# Side-chain swaps in a nanobody against a DUF5753 domain-containing protein

The target is a DUF5753 domain-containing protein from Streptomycetaceae, and the sequence used here may represent a single domain of it.

Target sequence: MTPMRRDAVYDHRAQQSALPVLVHYDDGGTAESLLVLTPDQVELYAIQFERLISQREQAQGNAA

The site consists mainly of strands, which offer exposed backbone for hydrogen bonding beside a patch of hydrophobic side chains. The binder is a nanobody that reaches it with its CDR2 and CDR3 loops.

Starting nanobody: EVQLLESGGGLVQAGDSLRLSCAASGRTSSIDGTGWFRQAPGKEREFVAAIFWIGDITYYADSVKGRFTISRDNAKNTVYLQMNSLKPEDTAIYYCAAATLRNGVYTTREDNFDYWGQGTQVTVSS

Structure prediction before any mutation:
């Protein structure tokens, strides 16, 4: 899967979020798709992404 | 068991509009989205458009973007395909199909749609 440049959405009725991704198949085909996330998974990844941003900034020498 | 019934097909002239309907019956609570596919004579079936219940997110094939609009009436268990500015190249049998969640993913690839209608013919003359 690879991320797509489309907005993620939250659906209150389902209490789930969807992240647009592109799925790659062994036959070379692709399909636009939605990765479904629970609120807890969204919160977990938000923390992980904040950590990754900080690691990148430190590696670039822009952080103390 | 889910049953899908397409309607609204017909013969029209280039530049005309048509609205296809896909009415669902049976265990409709197991459906998480609806898509439209089409197959012209001598060609493989191709994706046209889809709407997924989560966020009412829509997808369109490049060949129909800006001309076709997919929409949903939850109260009627019906999905619509509004087809504007029709071209002879749009001539095909149009199938609606219902999707379910697989491995945490909804996809627009036809092998991930579990239920299919019998199709409705759309013919666009020049």
């Amino acid at each position: 899967m690879t991320p797509m440049r489309r907005d993620a959405v939250y659906d209150h009725r389902a209490q789930q979020s969807a992240l647009p991704v592109l799925v790659h198949y062994d036959d070379g085909g692709t399909a636009e798709s939605l990765l479904v996330l629970t609120p807890d998974q969204v919160e977990l990844y938000a923390i992980q992404f904040e950590r990754l941003i900080s690691q990148r900034e430190q590696a670039q020498g822009n952080a103390a | 068991e889910v049953q899908l019934l397409e309607s609204g097909g017909g013969l029209v002239q280039a530049g005309d509009s048509l609205r296809l309907s896909c009415a669902a019956s049976g265990r409709t609570s197991s459906i998480d989205g609806t898509g439209w596919f089409r197959q012209a004579p001598g060609k493989e079936r191709e994706f046209v458009a889809a709407i997924f219940w989560i966020g009412d997110i829509t997808y369109y094939a490049d060949s129909v973007k800006g001309r076709f609009t997919i929409s949903r009436d939850n109260a009627k268990n019906t999905v619509y395909l509004q087809m504007n500015s029709l071209k002879p190249e749009d001539t095909a049998i149009y199938y609606c199909a219902a999707a379910t969640l697989r491995n945490g993913v909804y996809t627009t690839r036809e092998d991930n749609f579990d239920y299919w209608g019998q199709g409705t013919q759309v013919t666009v003359s020049s």

Residues are numbered sequentially along each chain, not by an antibody scheme. Initially, binder Gly104, Tyr106 and Thr108 in CDR3 pair backbone to backbone with target Val36, Leu34 and Glu32, respectively. From CDR2, binder Phe52, Ile57 and Tyr59 gather around target Leu34.

Every structure and binding effect described here is a computed prediction rather than a measurement. Each round is compared with the parent sequence, the best design up to that point.

## Round 1: isoleucine 54 to histidine

This swap is predicted to diminish binding, and the parent sequence stays. Binder Ile54 rests against target Asp11, Gln16, Ser17, Ala18 and Val36. The variant cannot be placed reliably on the target, so its contacts are unknown, but a flat, polar ring may fit this surface less well than a branched hydrocarbon.

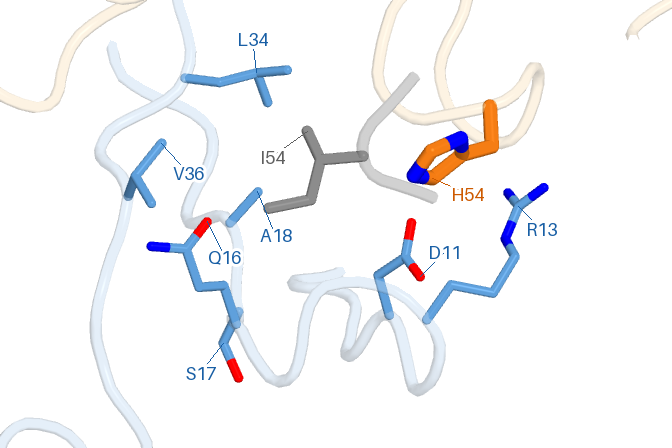
Isoleucine 54 to histidine, overlaid on the parent pose near target Asp11, Gln16 and Val36, with the old side chain gray, the new one orange and target residues blue. Each close-up shows one of several predicted models, with close polar atoms joined by dashes; only those that persist from model to model count as bonds in the text.

## Round 2: tyrosine 59 to glutamate, glycine 104 to phenylalanine, arginine 109 to leucine

Computed binding goes down, and none of the swaps is kept. In the parent, Tyr59 lies against target Arg6, Glu32 and Leu34, Gly104 pairs with target Val36, and Arg109 forms a salt bridge with target Asp27. No dependable pose emerges for the variant. Repulsion from target Glu32, crowding of the paired backbone and loss of the salt bridge are all possible causes.

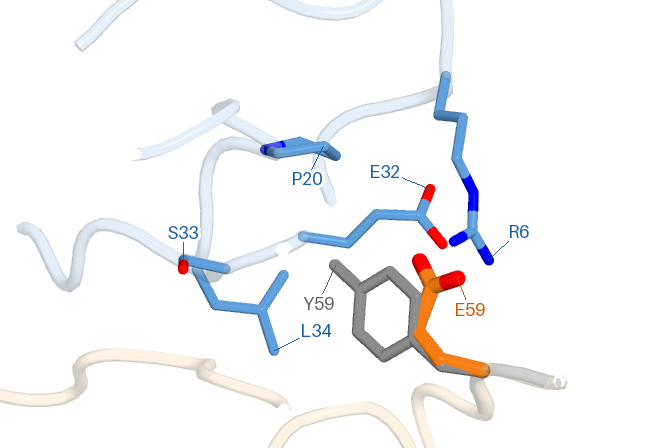
Tyrosine 59 to glutamate, overlaid on the parent pose beside target Arg6, Glu32 and Leu34.

## Round 3: tyrosine 59 to phenylalanine

The variant is predicted to bind far more tightly and becomes the parent sequence. Removing the hydroxyl gives up a hydrogen bond to the backbone of target Ser33, but the ring still meets target Arg6, Glu32 and Leu34 and now reaches Met4 as well. A buried hydroxyl must shed its water, and here that cost may exceed what the hydrogen bond returns.

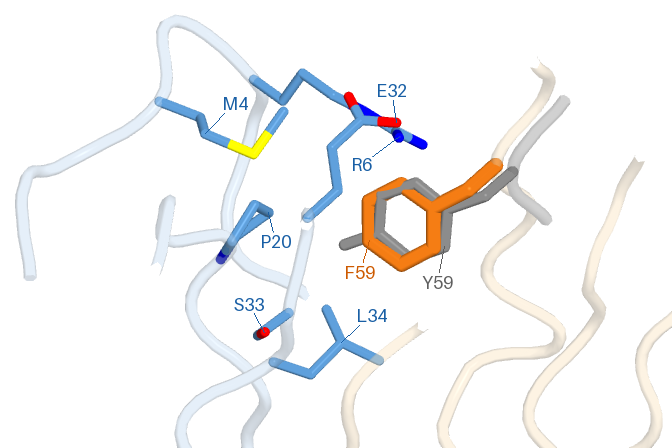
Tyrosine 59 to phenylalanine among target Met4, Arg6, Glu32, Ser33 and Leu34.

## Round 4: isoleucine 54 to histidine, phenylalanine 59 to tyrosine, leucine 101 to lysine, tyrosine 106 to serine

This design is expected to be a much weaker binder and is discarded. Binder Leu101 and Tyr106 both cover target Val36 in the parent, with Tyr106 also on target Leu34. The variant's placement is uncertain, but lysine and serine would probably strip hydrophobic cover from that patch. His54 and Tyr59 have also each fared worse in single-swap comparisons.

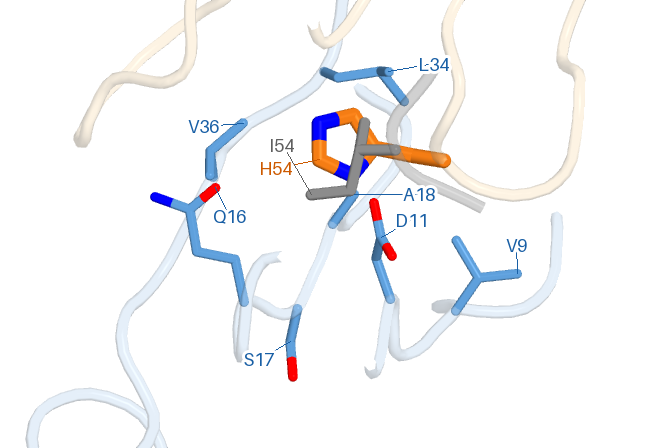
Isoleucine 54 to histidine near target Gln16, Ser17 and Ala18.

## Round 5: phenylalanine 113 to tyrosine

Computed binding is essentially unchanged, so the parent sequence stands. Neither ring at this CDR3 position makes lasting contact with the target, which may be why the hydroxyl matters little. Elsewhere, binder Thr108 gains packing against target Glu32, with no evident benefit.

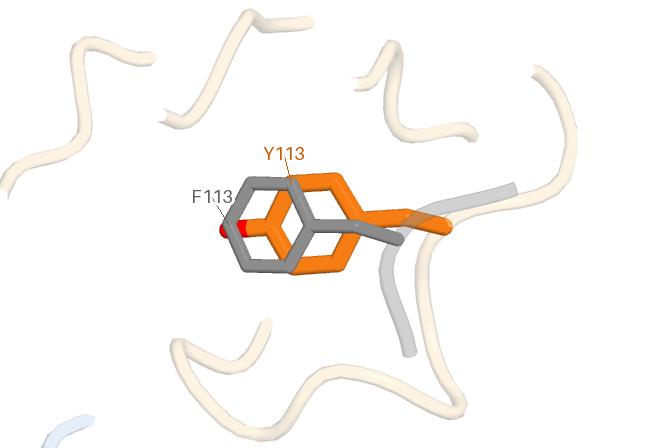
Phenylalanine 113 to tyrosine, with no target residue near enough to be drawn.

## Round 6: threonine 108 to lysine

The swap is predicted to diminish binding sharply and is dropped. Binder Thr108 pairs its backbone with that of target Glu32, and its hydroxyl also bonds to that residue's backbone. The lysine variant yields no trustworthy pose. A long, charged chain probably cannot reproduce this short-range bond, even though its charge complements glutamate.

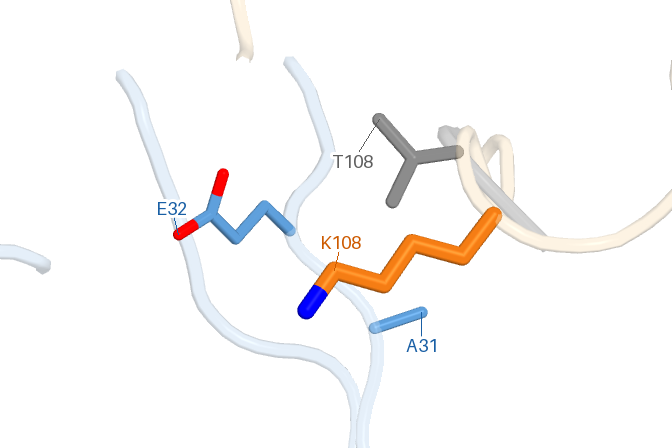
Threonine 108 to lysine beside target Ala31 and Glu32.

## Round 7: glycine 104 to tyrosine, threonine 108 to asparagine, asparagine 112 to methionine

By the score this variant is far inferior, and the parent is retained. Binder Gly104 and Thr108 hold opposite ends of the backbone pairing, at target Val36 and Glu32, while binder Asn112 only grazes target Tyr25. Disturbing both ends could loosen the pairing, though there is no reliable model of the complex to confirm it.

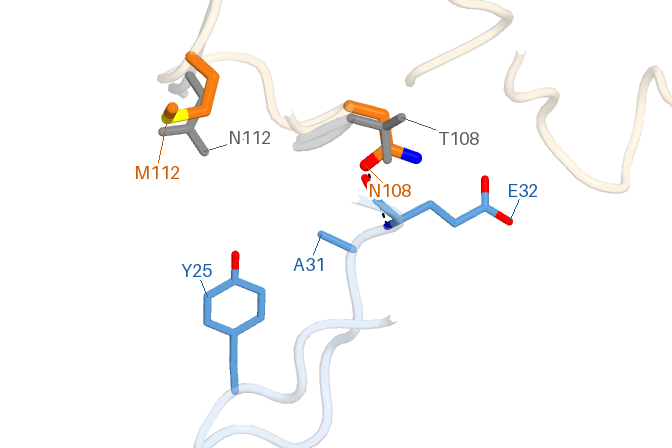
Threonine 108 to asparagine and asparagine 112 to methionine, with target Tyr25, Ala31 and Glu32.

## Round 8: phenylalanine 59 to valine, glycine 104 to leucine, asparagine 112 to tyrosine

The design is predicted to bind much more weakly and is set aside. It settles into no convincing pose. Valine is probably too short to replace binder Phe59 against target Met4, Arg6, Glu32 and Leu34, and leucine adds bulk where binder Gly104 approaches target Val36. The share of each swap is unknown.

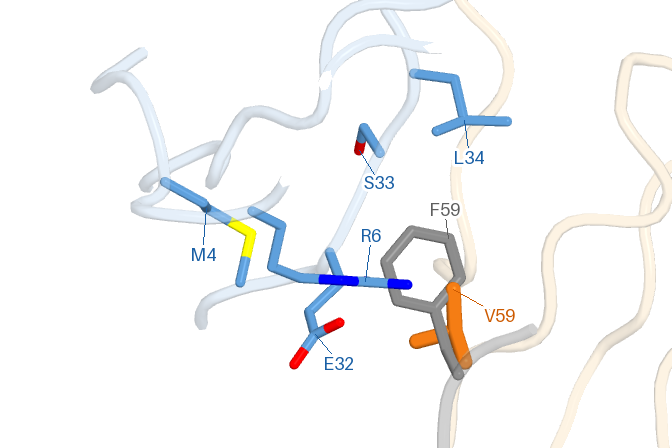
Phenylalanine 59 to valine amid target Met4, Arg6, Glu32 and Leu34.

## Round 9: phenylalanine 59 to tyrosine, arginine 102 to lysine, valine 105 to leucine

Together these swaps send computed binding down, leaving the parent in place. Binder Tyr59 regains its bond to the backbone of target Ser33 and loses target Met4. Leu105 packs against target Met1 and Leu35, where valine made only glancing contacts, and binder position 102 stays unengaged. Given round 3, the restored hydroxyl is the likeliest liability.

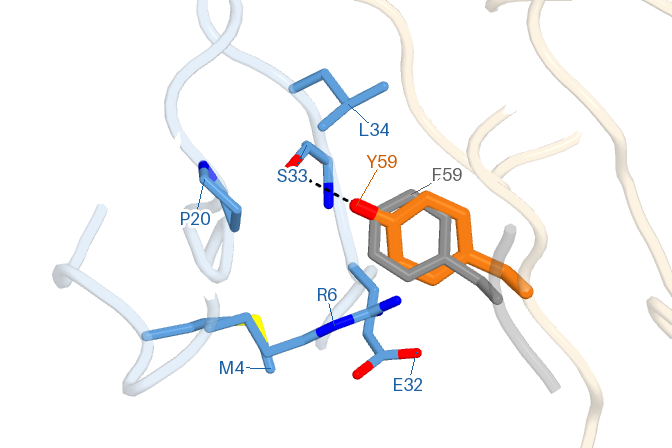
Phenylalanine 59 to tyrosine with target Met4, Arg6, Glu32, Ser33 and Leu34.

## Round 10: tryptophan 53 to tyrosine, threonine 58 to phenylalanine, tyrosine 106 to tryptophan, glutamate 110 to aspartate

The combination is predicted to boost binding, and all four swaps enter the parent sequence. Binder Tyr53 still skims target Asp11, Phe58 preserves the backbone bond to target Arg6, and Asp110 remains without a steady partner. Binder Trp106 keeps its backbone pairing with target Leu34 but loses the packing against target Leu34 and Val36.

Nearby, binder Phe52 gains target Val36, Ile54 trades target Ser17 and Ala18 for Ala14, and Phe59 loses target Met4. These mixed shifts do not explain the gain.

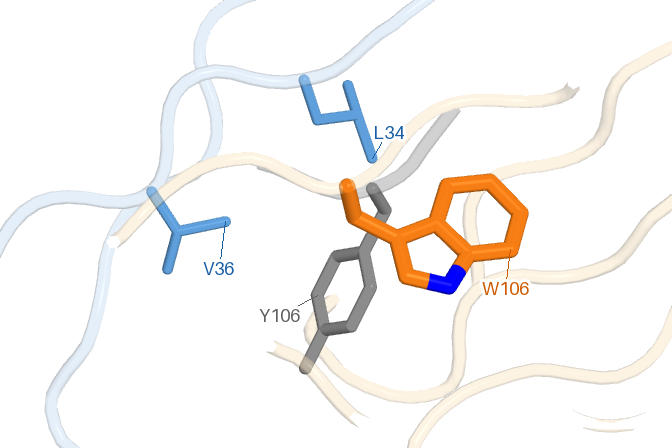
Tyrosine 106 to tryptophan next to target Leu34 and Val36.

## Round 11: isoleucine 57 to serine, valine 105 to phenylalanine, threonine 107 to isoleucine

A much weaker binder is expected, so the swaps are not kept. In the parent, Ile57 sits against target Val9 and Leu34, Val105 brushes target Leu34 and Leu35, and Thr107 hydrogen-bonds to target Ser33. The variant cannot be positioned with confidence. Serine removes hydrophobic bulk and isoleucine removes a hydroxyl, either of which could be costly.

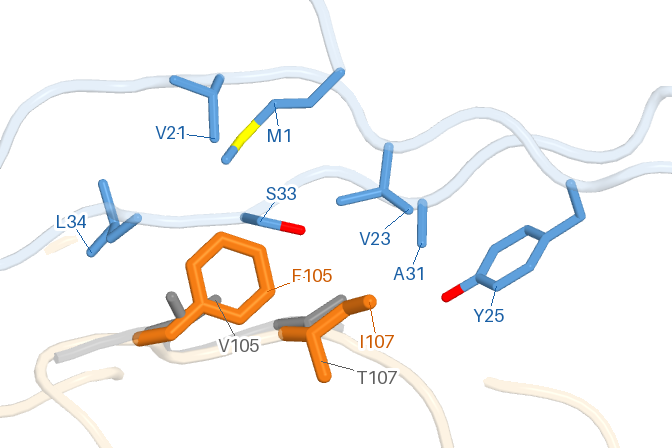
Valine 105 to phenylalanine and threonine 107 to isoleucine near target Val23, Ser33 and Leu34.

## Round 12: phenylalanine 58 to methionine, phenylalanine 59 to leucine, threonine 107 to glutamine, arginine 109 to proline

Computed binding falls steeply, and the parent sequence carries on. With no credible pose, the causes can only be inferred. The binder loses the Phe59 ring over target Glu32 and Leu34, the short Thr107 partner for target Ser33, and the Arg109 side chain that reaches target Tyr25 and Asp27. Proline may also distort CDR3.

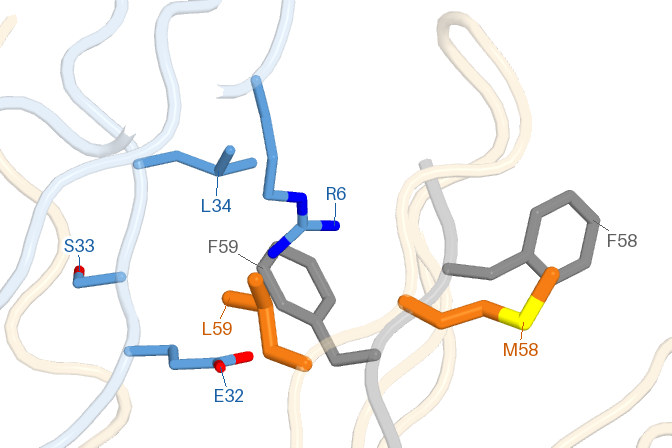
Phenylalanine 59 to leucine and phenylalanine 58 to methionine beside target Arg6, Glu32 and Leu34.

## Round 13: serine 29 to phenylalanine, valine 105 to phenylalanine, threonine 107 to serine

This variant is superior by the score and takes over as the parent sequence. Binder Phe105 packs against target Val23 and Ser33, whereas valine only brushed the target. Binder Ser107 retains the hydrogen bond to target Ser33, and position 29 in CDR1 has no steady contact before or after. The new ring contact is a plausible contributor, although it is not isolated. Phe105 also appeared in round 11, suggesting that its companion swaps caused that loss.

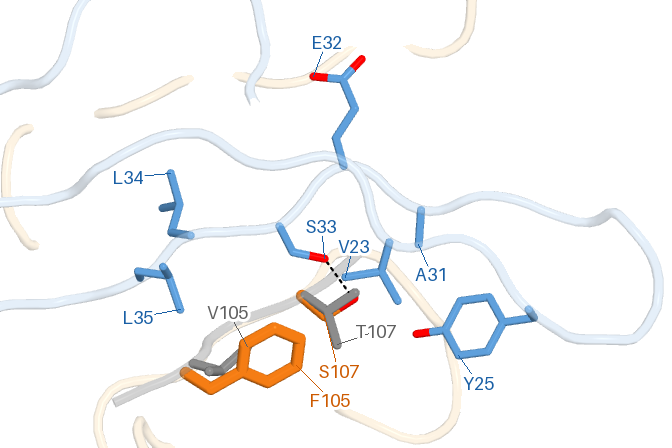
Threonine 107 to serine and valine 105 to phenylalanine with target Val23, Ser33 and Leu35.

## Round 14: phenylalanine 58 to alanine, leucine 101 to phenylalanine, serine 107 to glycine, arginine 109 to lysine

The result is predicted to bind more weakly and is not carried forward. Binder Gly107 loses the hydrogen bond to target Ser33, and Thr108 loses its backbone pairing with target Glu32. Binder Phe101 and Phe52 no longer hold target Val36, and Ile54 leaves target Ala14.

Meanwhile, binder Ala58 keeps the backbone bond to target Arg6, Lys109 meets target Ala31 as well as Tyr25, and Tyr53 gains packing and hydrogen bonds with target Arg13. These additions apparently do not offset the looser hold along the strand.

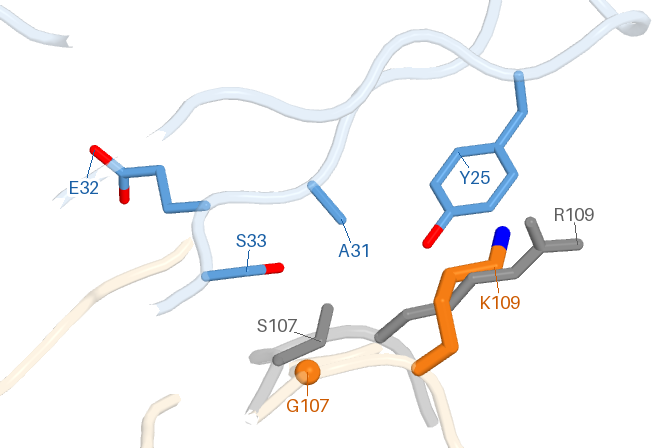
Arginine 109 to lysine and serine 107 to glycine near target Tyr25, Ala31, Glu32 and Ser33.

## Round 15: phenylalanine 52 to tyrosine

Predicted binding stays about level, and Phe52 remains in the parent. The tyrosine still lies against target Leu34 and adds a hydrogen bond to target Gln16, but gives up target Val36. The polar gain and hydrophobic loss may roughly cancel.

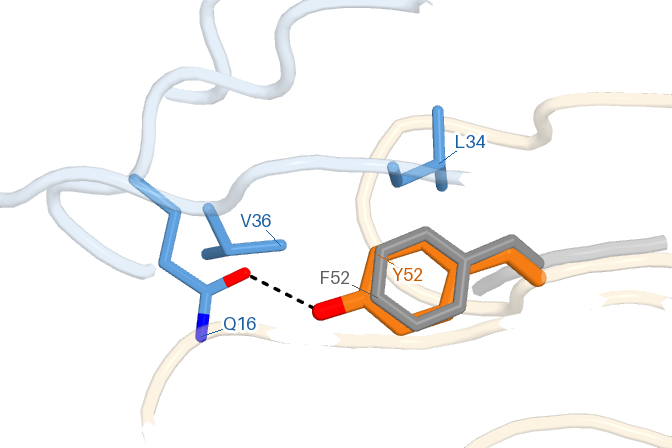
Phenylalanine 52 to tyrosine among target Gln16, Leu34 and Val36.

## Round 16: phenylalanine 59 to tyrosine, serine 107 to threonine, threonine 108 to valine

These swaps are predicted to diminish binding greatly and are rejected. Binder Tyr59 still covers target Glu32 and Leu34, and Thr107 both bonds to and packs against target Ser33. Binder Val108, however, loses the hydrogen bonds to target Glu32 and scarcely reaches it. Valine has threonine's shape without the hydroxyl, so that group is probably important, though Tyr59 may add to the loss.

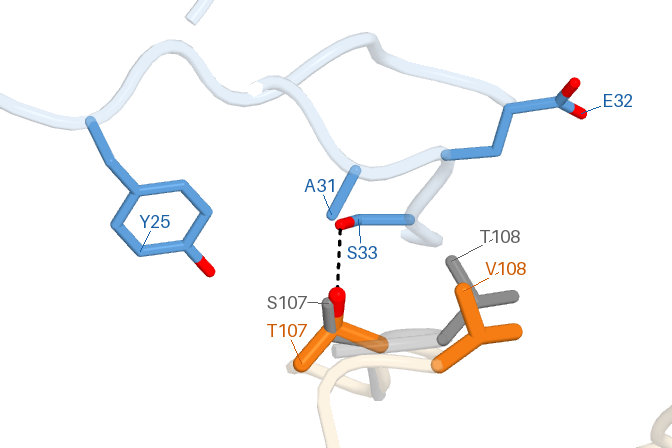
Serine 107 to threonine and threonine 108 to valine beside target Ala31, Glu32 and Ser33.

## Round 17: isoleucine 54 to leucine, leucine 101 to tyrosine, phenylalanine 105 to histidine, arginine 109 to tryptophan

The variant is expected to be a far weaker binder, and the parent sequence holds. Each swap replaces a packing residue of the binder: Ile54 on target Asp11, Ala14 and Gln16, Leu101 on target Val36, Phe105 on target Val23 and Ser33, and Arg109 on target Tyr25. The new arrangement is unresolved, but bulkier rings may fit poorly and histidine offers target Val23 a less hydrophobic face.

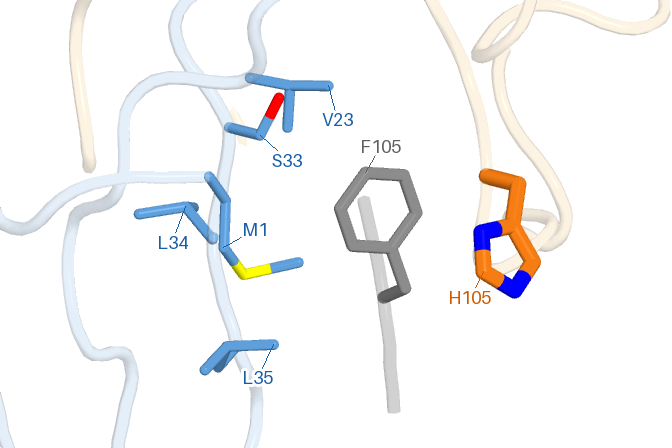
Phenylalanine 105 to histidine, overlaid on the parent pose near target Val23, Ser33 and Leu35.

## The final design

The best design is the one from round 13, which accumulates the swaps of rounds 3, 10 and 13: Phe29, Tyr53, Phe58, Phe59, Phe105, Trp106, Ser107 and Asp110. It is predicted to bind far more tightly than the starting nanobody, and its interface is modelled with moderate confidence.

Final sequence: EVQLLESGGGLVQAGDSLRLSCAASGRTFSIDGTGWFRQAPGKEREFVAAIFYIGDIFFYADSVKGRFTISRDNAKNTVYLQMNSLKPEDTAIYYCAAATLRNGFWSTRDDNFDYWGQGTQVTVSS

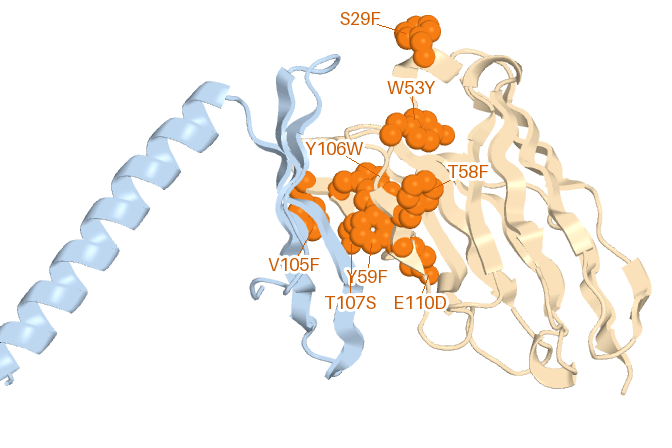
The whole final complex, with the target pale blue, the binder pale orange and side chains that differ from the start as orange spheres.

## What this target wants from a binder

The predictions favor a CDR3 whose backbone, at positions 104, 106 and 108, pairs with target Val36, Leu34 and Glu32. Small hydroxyl side chains appear to support this pairing: threonine at binder position 108, and serine or threonine at 107 facing target Ser33.

They also favor hydrophobic cover around that strand. Binder Phe52, Ile57 and Phe59 surround target Leu34, Leu101 meets target Val36, and Phe105 reaches target Val23. Phenylalanine over tyrosine at 59 is the clearest single gain, whereas position 52 accepts either ring. At the edges, binder Ile54 lies against target Asp11 and Gln16, and Arg109 against target Tyr25.

The predictions argue against histidine at binder position 54, tyrosine at 59 and lysine at 108. Bulk at 104, replacement of Leu101 and other losses of the hydroxyl at 107 or 108 also look unfavorable, though they appear only in combinations. An added hydrogen bond does not by itself raise computed binding, particularly when hydrophobic contact is given up for it.